# A nanobody against a DUF3221 protein, side chain by side chain

Our target is a DUF3221 domain-containing protein from Bacillaceae, possibly just one domain of it: MKRVLLLFFLHVLLVSGCGDGEEVNFSSITGLISAKEGSRILVIENVTQEQLEQFEIDEILNKGLGSAAIWFEVEDQQLFDDLRVGEKVLVEYDMVAESYPGQSKAINIRRLEE

Our binder starts as this nanobody: QVQLQESGGGLVQAGGSLRLSCAASGSTSSILSMGWYRQAPGKEREQVAGISIFGTTNYADSVKGRFTISRDNDTVYLQMNSLKPEDTAVYYCAAGRSFRFKEESDFDYWGQGTQVTVSS

Here is the predicted structure of the unmutated complex.
């Protein structure tokens, strides 16, 4: 009488289902609003206040001092007017154009306390 | 366009205090940095104080401990205490579209200046 029942419950197969009720999550970036231009905001991930105070934006981008940098179109004019350079935000987006900085449309913007 | 207007200059005795104000008008949402400069007769213009949009400050060594820069929205202030005759100069407000604030070249807009005269 020796039967070791080894239960491996950890091999969960990928669920492939079209028409599932759950939506694929949007992409997001958290960073500082580093510039405003027209109706767009530049968000740079992992840039510091000290770096912004020491270098021009072009230098920051050319030196790669942040990690991701994306220009976001902000369709809500009231929100755009209220957003300030230097604020930390979380921006949700679907697609980004392959450029540096990236170019996208903000789906949602959340201002973060710092 | 941004326009800057200084006020609060005048004549004061040594040891006295003055508070300068500078109001910005126009396209003020483009302003990130602000500062105060001064020029005495026969001298080059020098930075007195600068302030970034994050509130980081810089002061000339000659004014540290006596002068305080502060900012409230589109208005920048310079509180000047323990004034000395060598503080006599025309004081200029400056504003820039850069996060940088420690060099004269960081500023794009300049006021007309206000005279500060410190008598002994």
């Amino acid at each position: 009488m020796k039967r070791v029942l080894l239960l491996f419950f950890l091999h969960v197969l990928l669920v492939s289902g079209c028409g599932d009720g759950e939506e694929v999550n949007f992409s997001s970036i958290t960073g500082l609003i580093s510039a405003k231009e027209g109706s767009r905001i530049l968000v740079i991930e992992n840039v510091t206040q000290e770096q912004l105070e020491q270098f021009e934006i072009d230098e920051i981008l050319n030196k790669g001092l942040g990690s991701a940098a994306i220009w976001f179109e902000v369709e809500d004019q009231q929100l755009f007017d209220d957003l300030r350079v230097g604020e930390k935000v979380l921006v949700e987006y679907d697609m980004v154009a392959e450029s540096y900085p990236g170019q996208s449309k903000a789906i949602n913007i959340r201002r973060l306390e710092e | 366009q941004v326009q800057l207007q200084e006020s609060g200059g005048g004549l004061v005795q040594a040891g006295g205090s003055l508070r300068l104000s500078c109001a910005a008008s126009g396209s003020t949402s483009s302003i990130l940095s602000m500062g105060w400069y001064r020029q005495a007769p026969g001298k080059e213009r020098e930075q007195v104080a600068g302030i970034s949009i994050f509130g980081t400050t810089n002061y000339a060594d000659s004014v540290k401990g006596r002068f305080t820069i502060s900012r409230d929205n589109d208005t920048v202030y310079l509180q000047m205490n323990s004034l000395k005759p060598e503080d006599t100069a025309v004081y200029y407000c400056a504003a820039g579209r850069s996060f940088r604030f420690k060099e004269e070249s960081d500023f794009d807009y300049w006021g007309q200046g206000t005279q500060v005269t410190v008598s002994s």

Every structure and every effect on binding that I describe is a computational prediction, not a measurement. Residues are numbered sequentially along each chain, without an antibody numbering scheme.

Let's begin with the site. The target offers a helical stretch carrying Q49, L52, E53 and Q54, followed by a loop with E56. Nearby are its strand residues S34 and G86 and the loop residue V85. So we have hydrophobic surface, at L52 and V85, next to acidic side chains. I compare each mutant with the best design so far, which I call the reference.

## Around the target's glutamates

We start with S33N, T56S and R100K together. In the binder's CDR1, S33 has no stable partner. T56, in CDR2, lies against target E53 and hydrogen-bonds to it, while R100, in CDR3, touches target E53 and Q54 and forms a salt bridge with E56. These replacements are expected to raise affinity for the target. S56 keeps the hydrogen bond with less bulk, K100 keeps the arginine's contacts, and N33 still has no stable partner. The contacts don't explain the gain, and we can't credit any one replacement. All three go into the new reference.

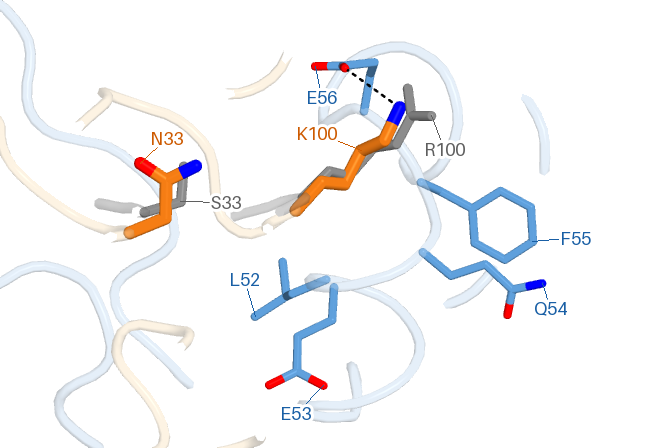
Binder replacements R100K and S33N, with old side chains gray, new ones orange, and target residues L52 to E56 blue. The close-ups each come from a single predicted structure, whose polar contacts are dashed; a bond that most other predictions lack is treated as absent in the text.

Next come S56R, F99L and K100R. Binder S56 bonds to target E53, K100 pairs with target E56, and F99, in CDR3, nestles against target S34, L52, I57 and V85. The predicted effect on binding: strongly unfavorable. The mutant has no reliable placement on the target. Since the starting design accommodates arginine at 100, I suspect the other two replacements.

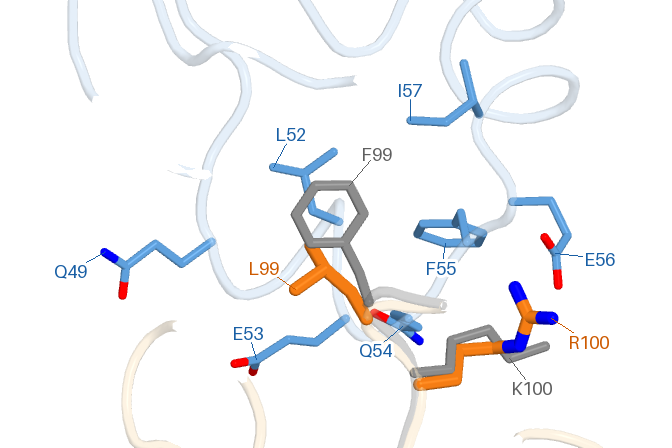
F99L and K100R, overlaid on the reference pose, near target Q49 and L52 to I57.

Now take S56Q alone, replacing the binder serine that hydrogen-bonds to target E53. In its presence, predicted binding appears greatly diminished, and no convincing complex emerges. Glutamine can donate a hydrogen bond too, so the likely problem is length: serine and threonine both hold their donor close to the backbone.

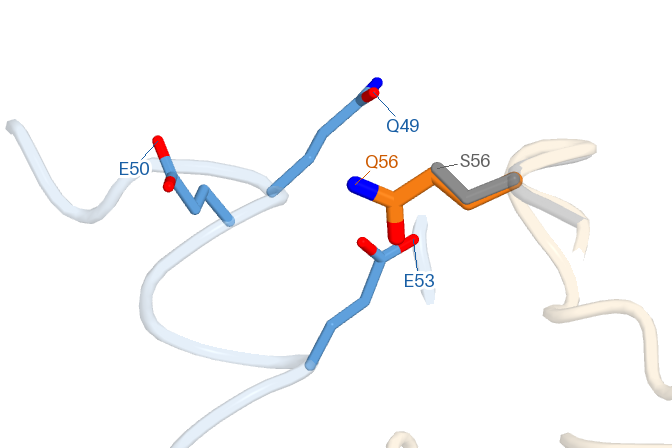
S56Q, overlaid on the reference pose, with target Q49, E50 and E53.

Our next mutant combines L32F, S52R and F101Y. Binder L32 rests on target V85, while binder S52 and F101 both touch target E53, the serine with a hydrogen bond. So changed, the binder is predicted to bind much less readily, and its position becomes uncertain. Every replacement adds bulk, so crowding is plausible, though we can't say where.

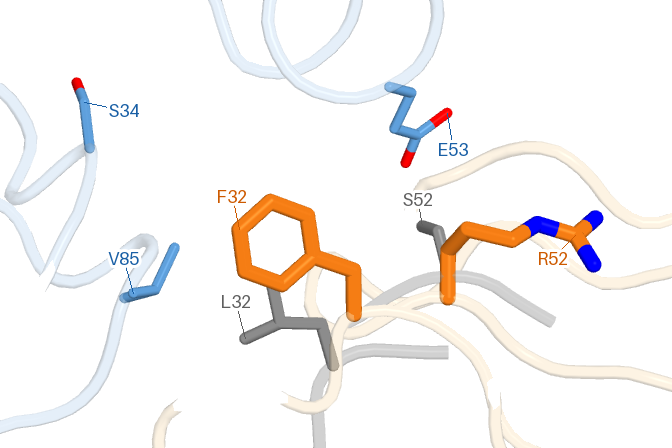
L32F and S52R, with target S34, E53 and V85.

## The hydrophobic patch and its rim

F99H puts a histidine in place of the binder's phenyl ring against target S34, L52, I57 and V85. This is expected to lower affinity sharply. We get no dependable view of the new contacts. Histidine is still a flat ring, but it is smaller and more polar, and probably covers this hydrophobic patch poorly.

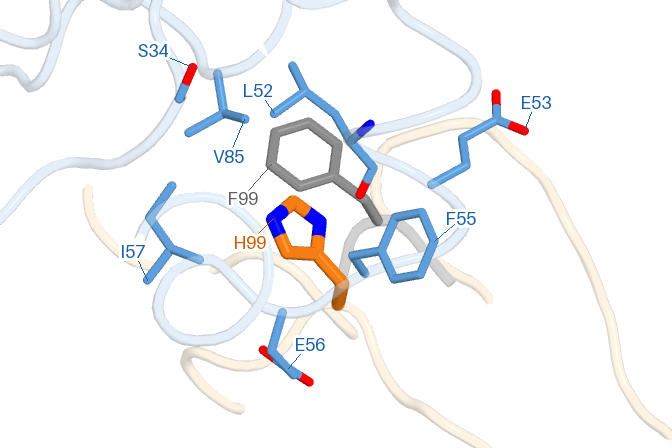
F99H, with target residues including S34, L52, I57 and V85.

At the rim, I53T changes a CDR2 residue that only grazes target V85. The prediction for binding: unfavorable. Threonine grazes the same valine, so the contacts offer no explanation. Perhaps isoleucine helps support its own loop.

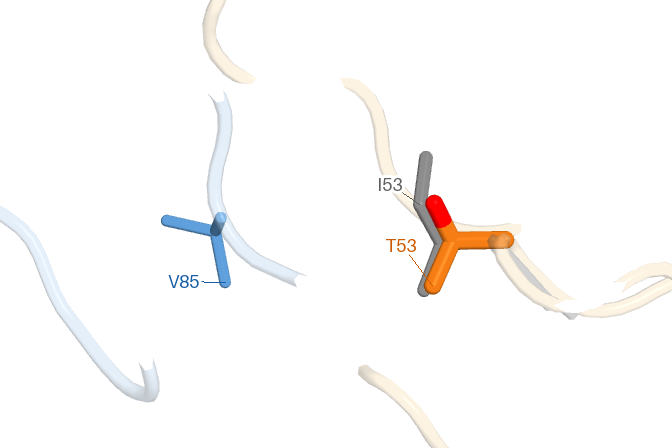
I53T beside target V85.

With F99K, a flexible, positive side chain replaces the ring that meets target S34, L52, I57 and V85. With lysine present, modelled binding appears much weaker, and the binder finds no settled orientation. My reading is that burying a charge among these hydrophobic residues is costly, even with glutamates nearby.

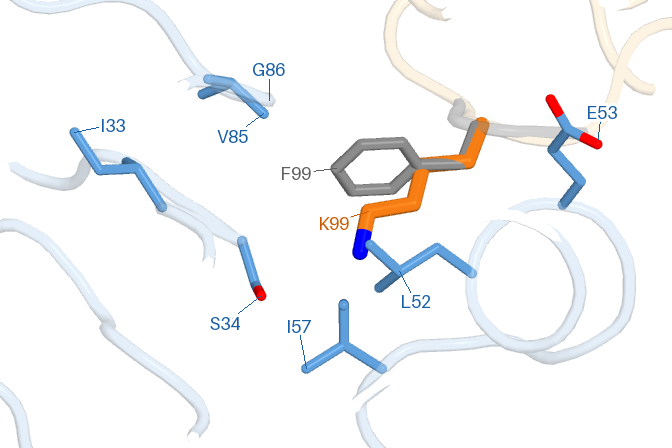
F99K, overlaid on the reference pose, with target residues including S34, L52, I57 and V85.

S52G removes a CDR2 side chain that both touches and hydrogen-bonds to target E53. The binder is now expected to bind far less readily. Its bound geometry is unclear, but glycine has no hydroxyl to offer the carboxylate, and it may also loosen the loop.

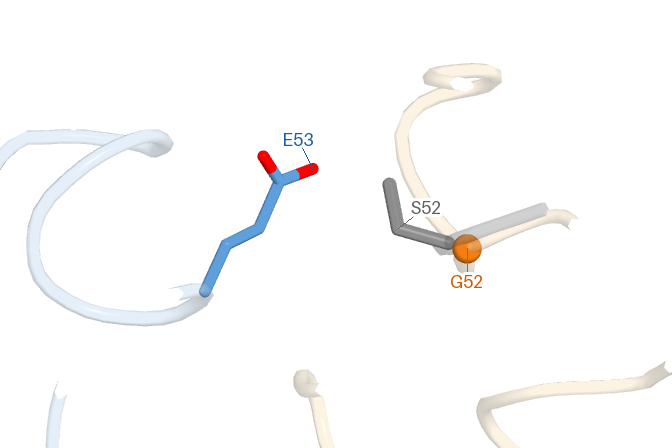
S52G beside target E53.

Now consider I53M, F99E and K100H. Binder I53 brushes target V85, F99 covers the hydrophobic patch, and K100 makes the salt bridge to target E56. Together the replacements are expected to lower affinity greatly, and they yield no trustworthy complex. An acid on the patch and a mostly neutral histidine facing E56 could each hurt; this mutant doesn't separate them.

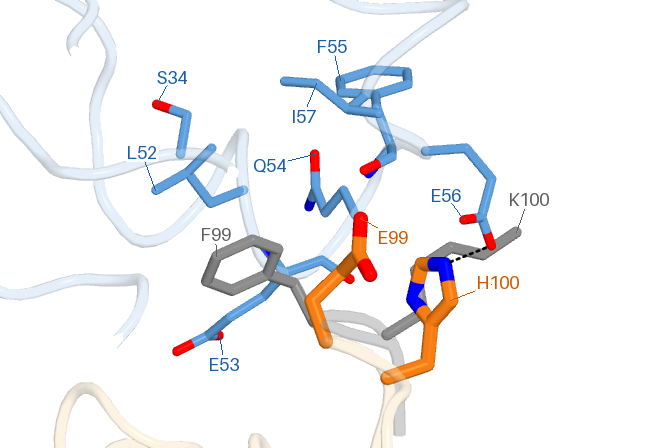
F99E and K100H, with target S34 and L52 to I57.

## CDR1 and the surface around target V85

Our reference still carries just S33N, T56S and R100K. To that we add L32G, removing the binder leucine that leans on target V85. The predicted effect on binding: strongly favorable. Glycine itself hardly meets V85, but contacts appear earlier in CDR1. Binder T28 gains a backbone hydrogen bond to target R84. Binder S29 hydrogen-bonds to target K36, and its backbone bonds to the backbone of target V85.

I infer that losing the leucine's bulk, or gaining glycine's backbone freedom, lets the loop settle against the target. A side chain can make a contact of its own while keeping its neighbours from making better ones. L32G joins the reference.

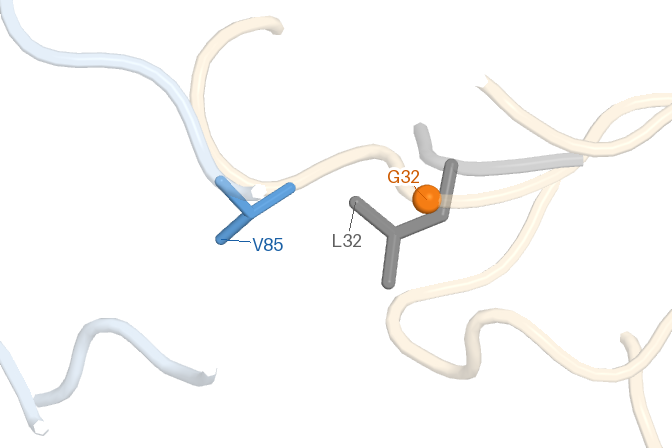
L32G beside target V85.

From there we try T28A, S30K and F99D. Binder T28 has that backbone bond to target R84, S30 skims target K36 and V85, and F99 now sits against target S34, L52, V85 and G86. In the presence of these replacements, computed binding appears severely diminished, with no reliable arrangement to inspect. Aspartate on the hydrophobic patch is my main suspect, although the CDR1 changes may contribute.

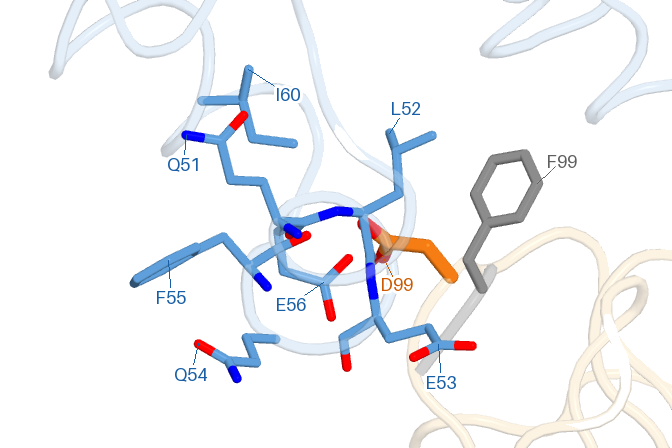
F99D, overlaid on the reference pose, with target Q51 to E56 and I60.

G32K puts a lysine where the binder's glycine lightly meets target V85. This mutant is predicted to bind much less readily, and it can't be placed with confidence. That fits the idea that CDR1 needs room or flexibility here, since both leucine and lysine fare worse than glycine.

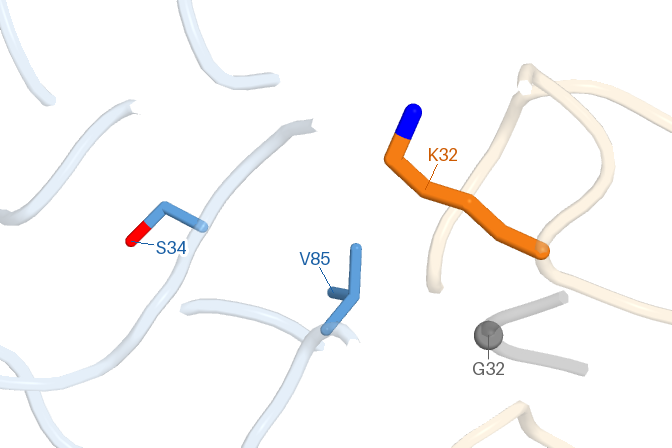
G32K, with target S34 and V85.

## The rings beside target L52

F99Y adds just a hydroxyl to the binder ring that contacts target S34, L52, V85 and G86. It is expected to lower affinity substantially. Yet the tyrosine hydrogen-bonds to the target backbone at I33, S34 and G86, and lies against S34, L52, E53 and V85. Those bonds may not repay the cost of stripping water from the hydroxyl and fitting it in. Extra hydrogen bonds don't necessarily make a better design.

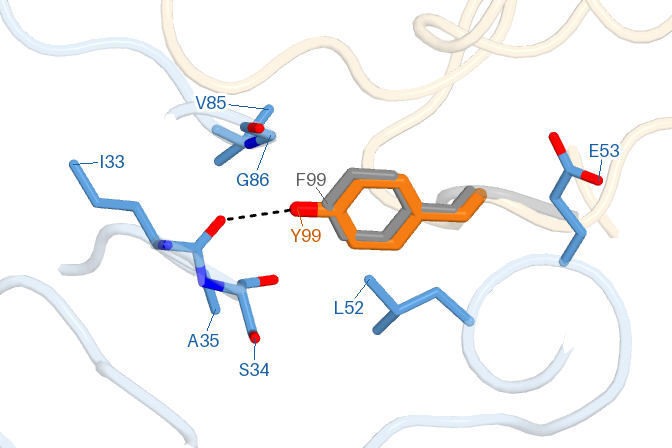
F99Y, with target I33 to A35, L52, E53, V85 and G86.

Over in CDR2, F54Q replaces a ring that spans target Q49, L52, E53 and G86. The computed effect on binding: very unfavorable. No well-defined complex results. Glutamine presumably can't supply the broad nonpolar face that phenylalanine lays against the helix.

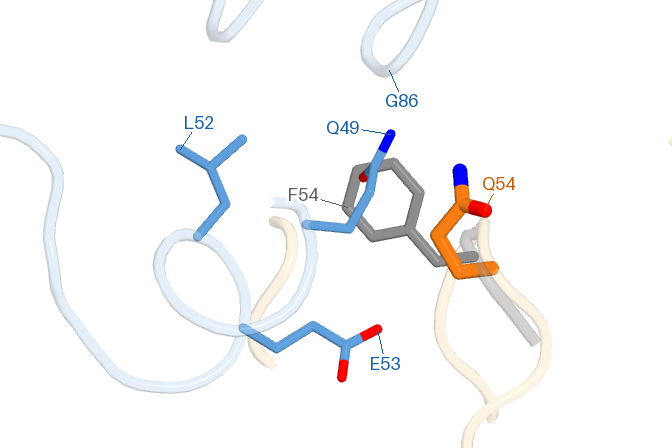
F54Q, with target Q49, L52, E53 and G86.

Next we combine I31L, S52N and F99L. Binder I31 just reaches target V85, S52 bonds to target E53, and F99 occupies the patch. With these replacements, predicted binding appears greatly reduced. L31 now grazes target R84, N52 keeps the hydrogen bond but loses the close packing, and L99 retains only target L52 and V85. The backbone bond from binder S29 to target V85 also disappears. Several small losses may be adding up.

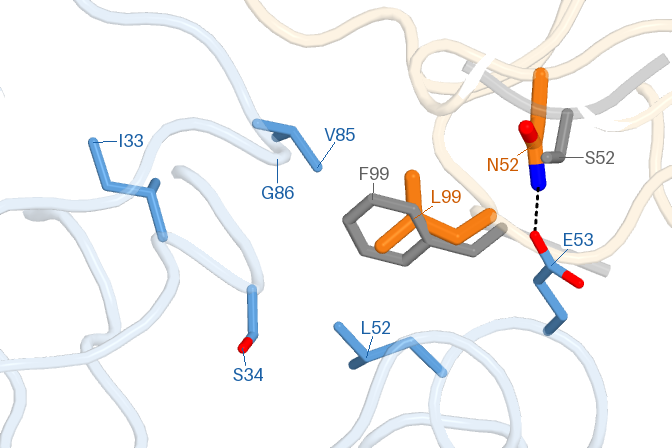
F99L and S52N, with target I33, S34, L52, E53, V85 and G86.

## CDR3, from the patch to target E56

What about F99L alone, replacing the ring against target S34, L52, V85 and G86? The binder is expected to bind less readily than the reference. Leucine holds on to target L52 and V85 but loses S34 and G86, which suggests suitable chemistry with too little reach. The setback is smaller than in the preceding mutant, so I31L, S52N or both probably add to the loss there.

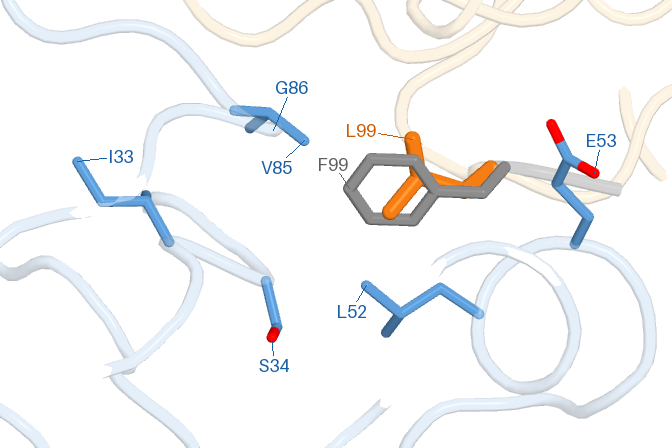
F99L, with target I33, S34, L52, E53, V85 and G86.

We meet F99H again, replacing the same ring on the patch, this time with glycine at binder position 32. It is expected to lower affinity steeply, and again the placement is unreliable. Apparently the added CDR1 contacts can't compensate for a polar ring here.

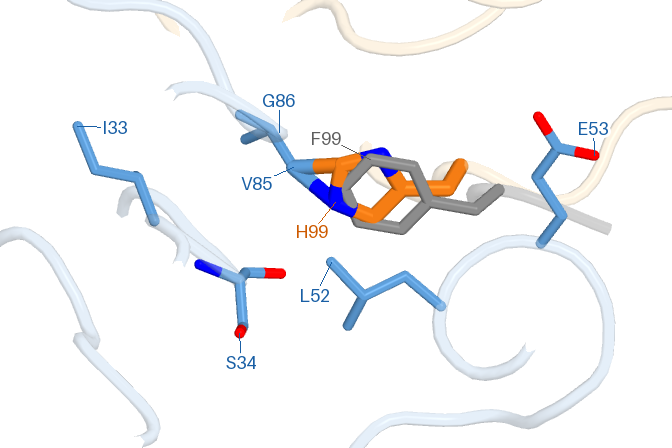
F99H, with target I33, S34, L52, E53, V85 and G86.

F99R exchanges that ring, between target L52 and V85, for a long, positive side chain. The prediction for binding: strongly unfavorable. Arginine touches target L52, I57 and V85 and hydrogen-bonds to the target backbone at L52 and F55. Binder S98 gains a hydrogen bond to target E56, while binder S29 loses its backbone bond to target V85. As with tyrosine, new polar contacts seem a poor trade for the fit of phenylalanine.

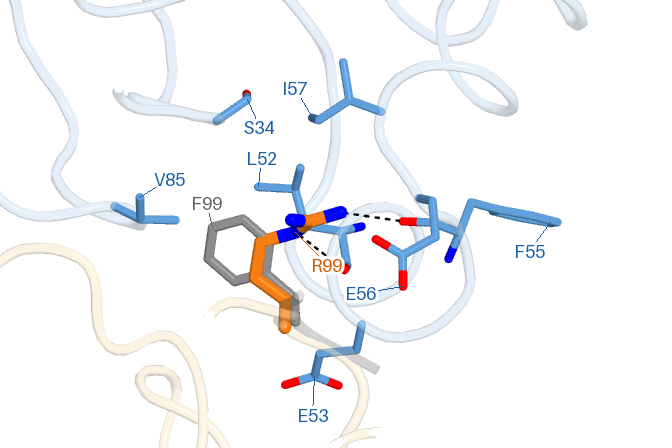
F99R, with target residues including L52, F55, E56, I57 and V85.

Next door, K100Y replaces the binder lysine that runs along target E53, Q54, F55 and E56 and forms a salt bridge with E56. In its presence, modelled binding appears much diminished. Tyrosine touches only target E53. This position probably needs the reach and positive charge that lysine and arginine share.

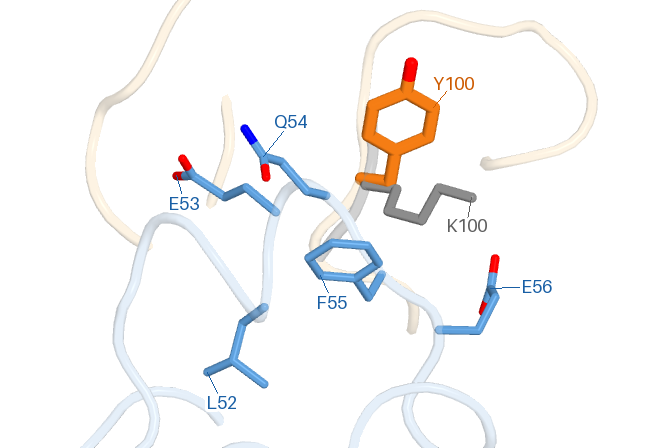
K100Y, with target L52 to E56.

## What this target wants from a binder

Our best design carries L32G, S33N, T56S and R100K. It has a confidently modelled interface and is predicted to bind far better than the starting nanobody.

Here is its sequence: QVQLQESGGGLVQAGGSLRLSCAASGSTSSIGNMGWYRQAPGKEREQVAGISIFGSTNYADSVKGRFTISRDNDTVYLQMNSLKPEDTAVYYCAAGRSFKFKEESDFDYWGQGTQVTVSS

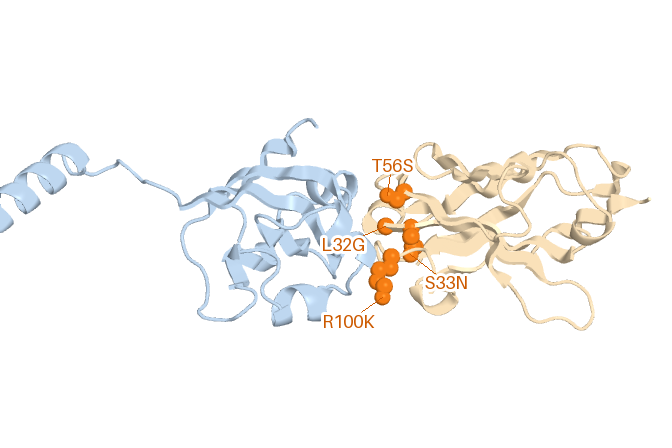
The whole final complex, with the target pale blue, the binder pale orange, and side chains that differ from the start as orange spheres.

For the hydrophobic surface, the predictions favor phenylalanine at binder positions 99 and 54, both against target L52. At 99, leucine is the least damaging alternative tried, while polar or charged side chains, even tyrosine, cost much more.

For the acidic residues, they favor short hydroxyl side chains at binder positions 52 and 56, hydrogen-bonded to target E53, and a long, positive side chain at 100 to pair with target E56. Binder F101 also touches E53, though it is never changed alone. At binder position 53, isoleucine is preferred to threonine.

In CDR1 they favor glycine at 32, which appears to let binder T28 and S29 engage target K36, R84 and V85. In the final model, the binder's framework residue D74 also forms a salt bridge with target R84.

So the predictions steer us away from long side chains at binder positions 32 and 56, from polarity at 54 and 99, and from giving up the hydroxyl at 52 or the charge at 100.